A glycine in one helix of the target, peflin from Anaeramoeba, left an open spot on the surface between a hydrophobic patch and an arginine. A 65-residue minibinder lay across this site. Nothing was measured at the bench, and all structures and effects described here came from computational prediction.

Target sequence: MQQQQQQQQQMFLQLQMWFQAVDTDKSGLVEPEELVRALSQGGYKFSISTASLLIKMFDQNKKGAVNFQEFIPLYQFITQMQQSFYNVDRDKGGTIDFNELATALQYSGFQFPPNVVQELAKRFGKNGQILLDGWISLCAFLGHVRTLFVYYDTDKDGRITLDFNSFVMLAAMLQ

Starting binder: SAAAIAEDVREFIRRARATSSMRERMRLSWLVLQYKGAFLLAAEDEDDEDLAEEIRQETLDFFLQ

In silico complex, binder last:
Amino acid sequence: MQQQQQQQQQMFLQLQMWFQAVDTDKSGLVEPEELVRALSQGGYKFSISTASLLIKMFDQNKKGAVNFQEFIPLYQFITQMQQSFYNVDRDKGGTIDFNELATALQYSGFQFPPNVVQELAKRFGKNGQILLDGWISLCAFLGHVRTLFVYYDTDKDGRITLDFNSFVMLAAMLQ
Amino acid sequence: SAAAIAEDVREFIRRARATSSMRERMRLSWLVLQYKGAFLLAAEDEDDEDLAEEIRQETLDFFLQ
Repeated sequence: MQQQQQQQQQMFLQLQMWFQAVDTDKSGLVEPEELVRALSQGGYKFSISTASLLIKMFDQNKKGAVNFQEFIPLYQFITQMQQSFYNVDRDKGGTIDFNELATALQYSGFQFPPNVVQELAKRFGKNGQILLDGWISLCAFLGHVRTLFVYYDTDKDGRITLDFNSFVMLAAMLQ
Repeated sequence: SAAAIAEDVREFIRRARATSSMRERMRLSWLVLQYKGAFLLAAEDEDDEDLAEEIRQETLDFFLQ
């Protein structure tokens, strides 16, 4: 208990230092390019597109950026998903294959048929292999997809019906 | 409705605090994030800033604990 609180406090101070280092205009808001730089200080090599998806997931007020309080759960999400990635990476080579991806998705609460997993692997992987960046991007994407699905599934029957305007709006929000 | 999604968010938080399973806590925590996102969209449609602020604070408190 005492040791865990001290470790958590050190994590918060470290995250604050990383956040302040990239918040050069002192706006208190970090945009995708700044998020990549802040996370790289923690050793993560994420793309701008991954950072954009993460911001969409944690940006509570649709600012296109995250403040420090939103950055904390964003970082915690990354560490949790990184643990899921390593748990299925059998040879610890830093990549996971199609079967390992399906397993990691199932542990994260997504039971997809093979054709859906294949399409996700095409978008978020390269040459049949998924790197940590691709996995984190996929997780952020699926989180955002679930958010929009829940929003449209007003009768909670697990199905949504969209007219063309609503479908265009959904597609635009997923970009 | 925003109120219905808010009750889902609160239920996921309650379950996450009650479980001793680390895997189940992580899954429920992710559901809290997803449903909070949906809730905020619905609350914006209904212009319910009071409930929005309540849920934002409740979820923030949950993740910082």

The binder's second helix made most of the starting contacts, with Trp30 and Gln34 against that glycine, the target's Gly143. Each mutant was built on the best design so far, called the working design, and compared with it.

The first mutant changed glycine 37 to serine, and basically this pushed predicted binding nowhere. Gly37 had only grazed the target's Thr147, whereas serine rested against it. The binder's Arg27 also reached target Ser108, but its Leu41 left target Met173, so gains and losses may have cancelled. Glycine stayed.

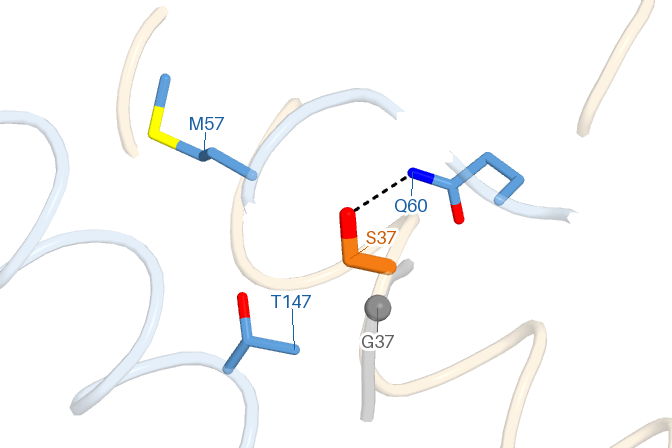
Glycine 37 to serine near target Met57, Gln60 and Thr147, with the old side chain gray, the new one orange and target residues blue. Each close-up shows one of several predicted models, with close polar atoms joined by dashes; some don't hold up in repeat predictions, and the text doesn't count them.

With tryptophan 30 changed to phenylalanine, modelled engagement of the target intensified. Tryptophan had sat among the target's Met57, Phe77, Ser108, Phe110, Cys139 and Gly143. Phenylalanine kept all of these and added Met81, which suggested that the smaller, wholly nonpolar ring settled better into this largely hydrophobic pocket. Phe30 entered the working design.

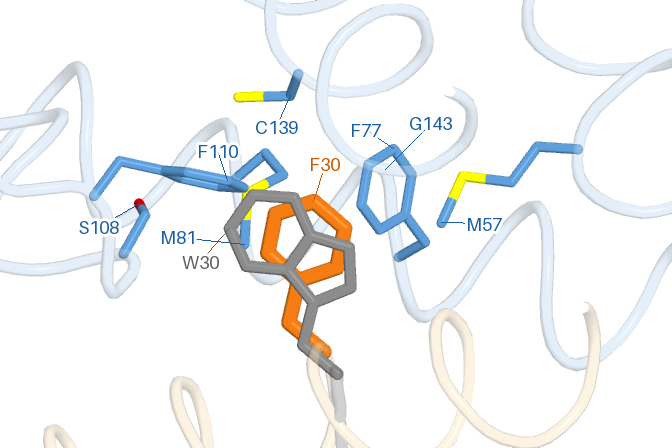
Tryptophan 30 to phenylalanine among target Met57, Phe77, Met81, Ser108, Phe110, Cys139 and Gly143.

The verdict on leucine 60 to valine, in the binder's third helix, was improved predicted binding. Leucine had hardly reached the target's Gln69, while valine nestled against both Gln69 and Ile72. A compact nonpolar side chain probably let the helix sit closer here. The swap was kept.

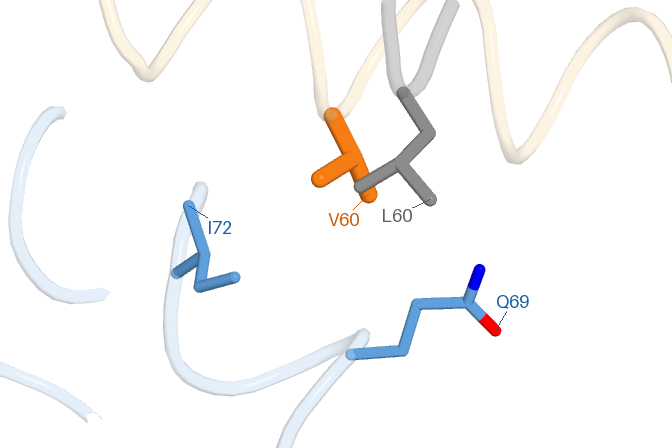
Leucine 60 to valine beside target Gln69 and Ile72.

The next mutant carried leucine 33 to methionine, and computed affinity decreased relative to the working design. Leucine had lain against the target's Met57, Phe58 and Phe77. Methionine held both phenylalanines and reached Gln76 but let go of Met57, possibly a poor exchange of a hydrophobic neighbor for a polar one. Leucine remained.

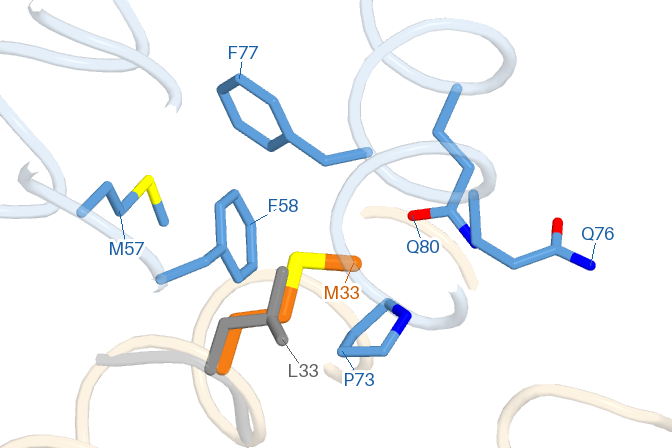
Leucine 33 to methionine among target Met57, Phe58, Pro73, Gln76, Phe77 and Gln80.

Changing leucine 33 to isoleucine left expected binding basically where it was. Isoleucine met the same target residues, Met57, Phe58 and Phe77, so the patch seemed indifferent to where the side chain branched. The swap was not adopted.

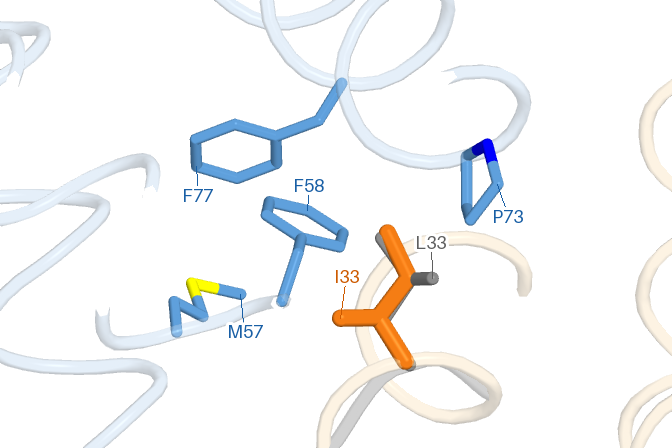
Leucine 33 to isoleucine with target Met57, Phe58, Pro73 and Phe77.

When alanine 4 to tryptophan, arginine 27 to leucine and phenylalanine 30 to leucine were combined, predicted engagement waned sharply. Trp4 lay against the target's Lys156, which alanine had only brushed, and made a backbone hydrogen bond to it. Position 27 shifted from target Gly109 to Ser108. Leu30 kept Phe77, Met81 and Ser108 in the pocket but lost Met57, Phe110, Cys139 and Gly143. An underfilled pocket was a plausible cause, though no swap could be blamed individually, and all were discarded.

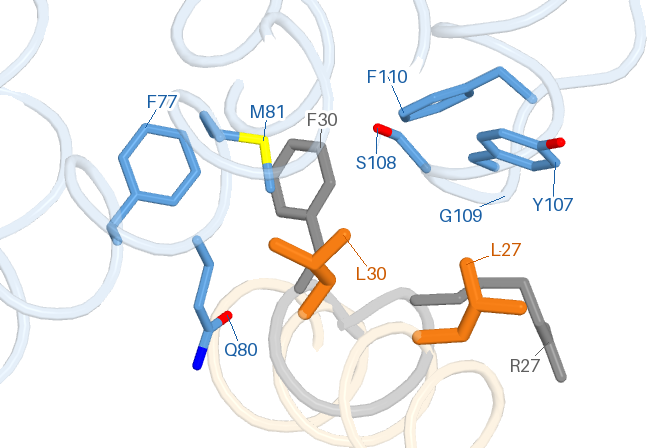
Phenylalanine 30 to leucine and arginine 27 to leucine near target Phe77, Gln80, Met81 and Tyr107 through Phe110.

For valine 60 to glutamine, the computed verdict was reduced binding. Glutamine formed a hydrogen bond to the target's Gln69 but gave up valine's packing there and on Ile72. The binder's Phe30 and Phe63 also slipped off target Met81 and Gln76, respectively. An exposed hydrogen bond competes with water and apparently did not repay the lost fit, so valine stayed.

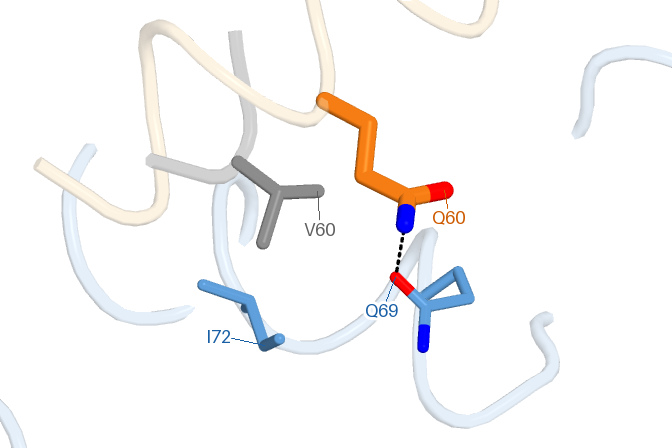
Valine 60 to glutamine beside target Gln69 and Ile72.

Serine 1 to glycine, leucine 33 to methionine and glutamine 34 to asparagine went in together, and modelled affinity increased over the working design. Position 1 had no lasting contact in either form. This time Met33 reached the target's Gln76 without losing Met57. Asn34 preserved glutamine's packing on target Gly143 and Arg146, its hydrogen bond to Arg146 and its backbone hydrogen bond to Thr147, and it added a hydrogen bond to the Gly143 backbone. Nearby, the binder's Leu31 came to rest on Arg146, while its Val60 left target Gln69.

Since methionine alone had fared worse, the shorter amide at 34 was an attractive explanation, but that swap was never tested by itself. All three were carried forward.

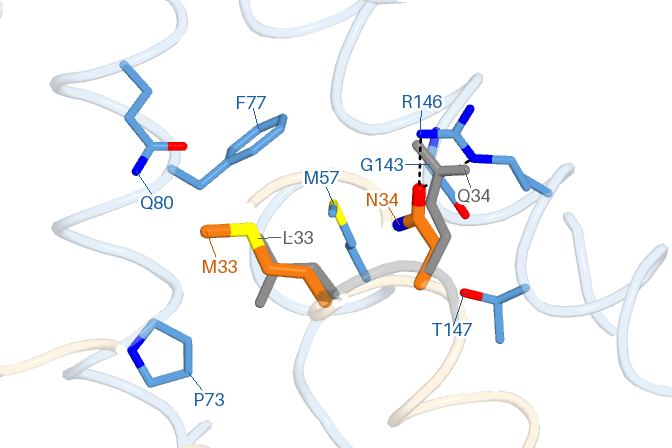
Leucine 33 to methionine and glutamine 34 to asparagine with target Met57, Pro73, Phe77, Gln80, Gly143, Arg146 and Thr147.

Together, phenylalanine 39 to tyrosine, leucine 40 to glutamine and glutamate 44 to phenylalanine pushed predicted binding downward. Positions 39 and 44 made no stable contact before or after. Gln40 stayed against the target's Gln60, as leucine had, and added a hydrogen bond, while the binder's Arg56 gained one to target Gln69. However, the binder's Asp45 lost both its hydrogen bond and its packing with target Tyr151, which may have outweighed those gains. The set was dropped.

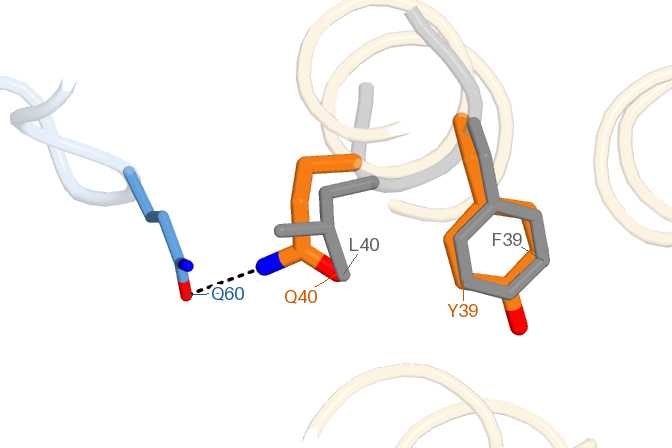
Leucine 40 to glutamine and phenylalanine 39 to tyrosine, shown with target Gln60.

With leucine 40 to glutamine alone, modelled engagement persisted about unchanged. Glutamine leaned on the target's Gln60 much as leucine had, now without the hydrogen bond. This pointed to the swaps at 39 and 44, or to the combination, as the source of the previous decline. Leu40 was retained.

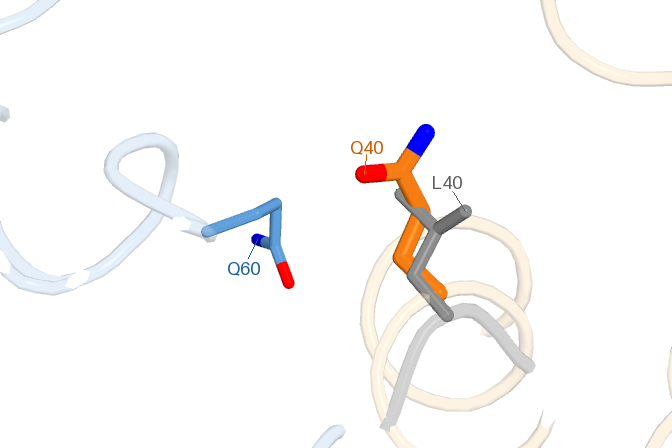
Leucine 40 to glutamine next to target Gln60.

The prediction for phenylalanine 30 to valine was reduced binding. In the working design, the ring contacted the target's Met57, Phe77, Met81, Phe110 and Gly143. Valine merely skimmed Gln80, Met81, Ser108 and Arg146, and the binder's Met33 lost target Met57 as well. Valine was probably too short to fill a pocket that both aromatic side chains had spanned. Phe30 stayed.

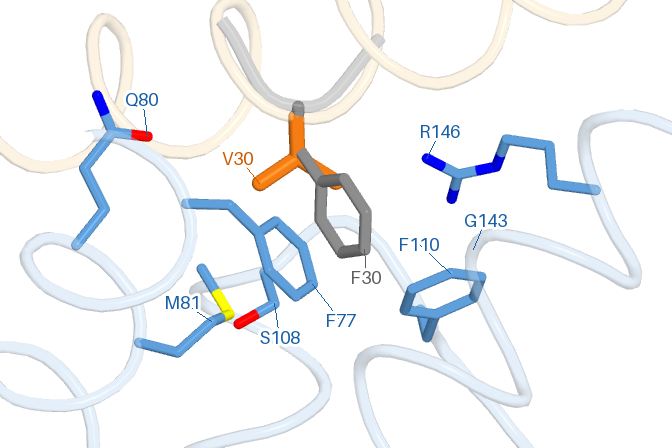
Phenylalanine 30 to valine among target Phe77, Gln80, Met81, Ser108, Phe110, Gly143 and Arg146.

Another mutant combined aspartate 8 to serine, arginine 23 to lysine and asparagine 34 to aspartate, and expected affinity fell far below that of the working design. Ser8 reduced a salt bridge with the target's Lys156 to a hydrogen bond, and Lys23 lay on target Tyr107 as arginine had. Asp34 formed a salt bridge with target Arg146 but lost the hydrogen bond to the Gly143 backbone. The binder's Phe30 also parted from target Met57.

A charged carboxylate cannot donate a hydrogen bond and is costly to bury, which may have hurt at 34, but this could not be separated from the change at position 8. None of the swaps was kept.

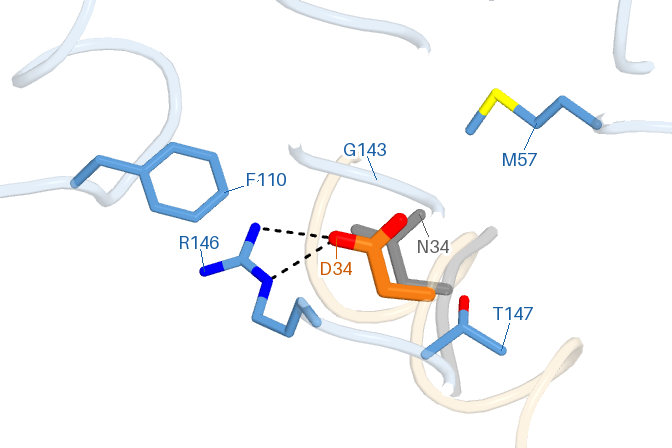
Asparagine 34 to aspartate with target Met57, Phe110, Gly143, Arg146 and Thr147.

Alanine 38 to valine drove predicted binding steeply downward. Alanine's methyl group had tucked against the target's Thr147, Val150 and Tyr151. The valine mutant could not be placed on the target reliably, so there were no new contacts to interpret. Most likely the space was too tight for a branched side chain, and alanine remained.

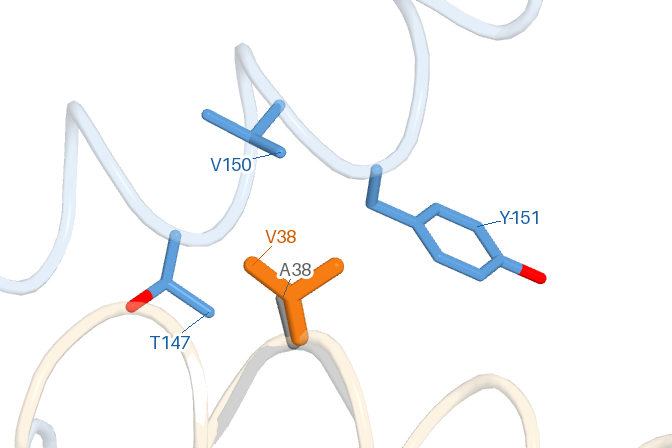
Alanine 38 to valine at target Thr147, Val150 and Tyr151.

After methionine 22 was changed to leucine, computed engagement held about steady. Methionine had made no persistent contact, and leucine only brushed the target's Gln83, as would suit a position at the rim of the interface. The working design kept Met22.

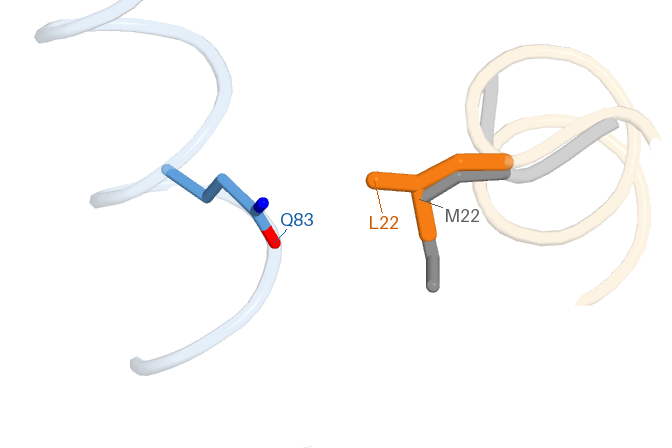
Methionine 22 to leucine near target Gln83.

The verdict on arginine 56 to glutamate was essentially unchanged predicted binding. Both side chains hydrogen bonded to the target's Gln60. Its neutral amide can donate or accept, which probably explained why reversing the charge mattered so little. Arg56 stayed.

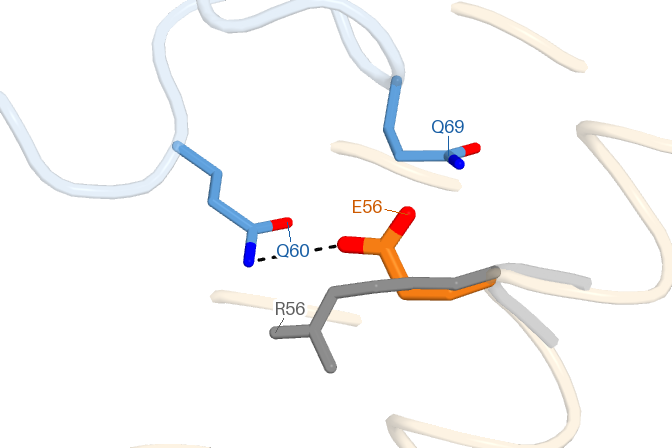
Arginine 56 to glutamate with target Gln60 and Gln69.

With methionine 33 to glutamine on the binder, modelled affinity roughly matched the working design. Glutamine kept the target's Met57 and Phe58 and exchanged Gln76 and Phe77 for Pro73. The binder's Val60 regained target Gln69, while its Met26 and Phe30 lost target Gln83 and Met81, respectively. Position 33 therefore seemed not to need a strictly hydrophobic residue. Methionine was retained.

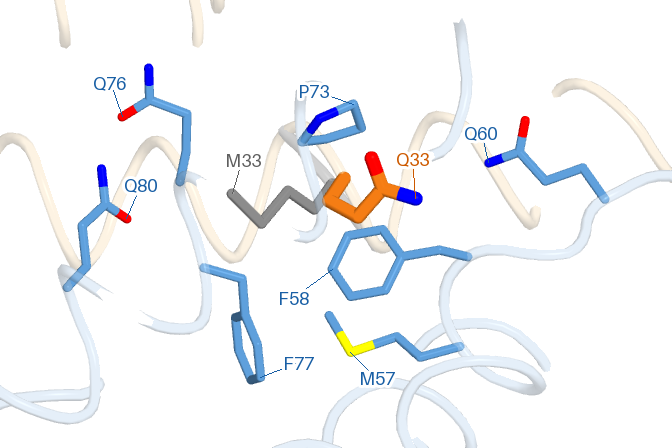
Methionine 33 to glutamine among target Met57, Phe58, Gln60, Pro73, Gln76, Phe77 and Gln80.

Changing asparagine 34 to methionine pushed expected binding downward. Methionine still covered the target's Gly143 and Arg146 and kept the backbone hydrogen bond to Thr147, but it could not replace the amide's hydrogen bonds to Arg146 and the Gly143 backbone. The binder's Leu31 and Met33 also came away from target Arg146 and Met57, respectively. Packing alone appeared insufficient here, so asparagine stayed.

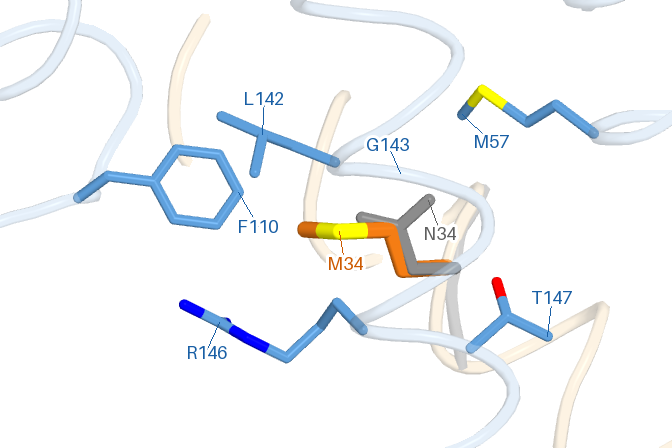
Asparagine 34 to methionine with target Met57, Phe110, Leu142, Gly143, Arg146 and Thr147.

The best design overall carried serine 1 to glycine, tryptophan 30 to phenylalanine, leucine 33 to methionine, glutamine 34 to asparagine and leucine 60 to valine. It was predicted to bind far better than the starting design, and its interface was modelled with confidence.

Final binder: GAAAIAEDVREFIRRARATSSMRERMRLSFLVMNYKGAFLLAAEDEDDEDLAEEIRQETVDFFLQ

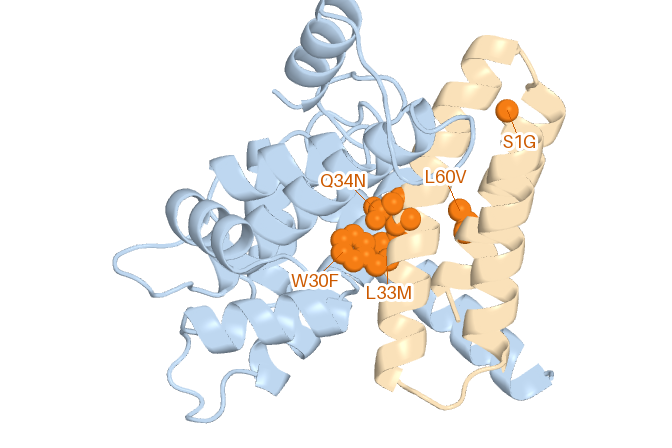
The final complex, with the target pale blue, the binder pale orange and side chains that differ from the start as orange spheres.

The predictions favored a binder anchored by positions 30, 34 and 38 of its second helix. Position 30 did best with phenylalanine filling the target's pocket of Met57, Phe77, Met81 and Phe110. Position 34 favored a neutral amide able to hydrogen bond to target Arg146, with asparagine also reaching the Gly143 backbone. Position 38 appeared to need something as small as alanine against target Thr147, Val150 and Tyr151. In the third helix, compact, nonpolar valine was preferred at position 60.

Positions 22, 37, 40 and 56 tolerated the single swaps tried, and position 33 accepted several side chains, though methionine's effect depended on context. Binder Asp8 with target Lys156 and binder Asp45 with target Tyr151 looked worth preserving, although those pairings were lost only in combined mutants. The modelled results argued against a small aliphatic residue at 30, loss of the amide at 34, extra bulk at 38, and trading close packing for a hydrogen bond at 60.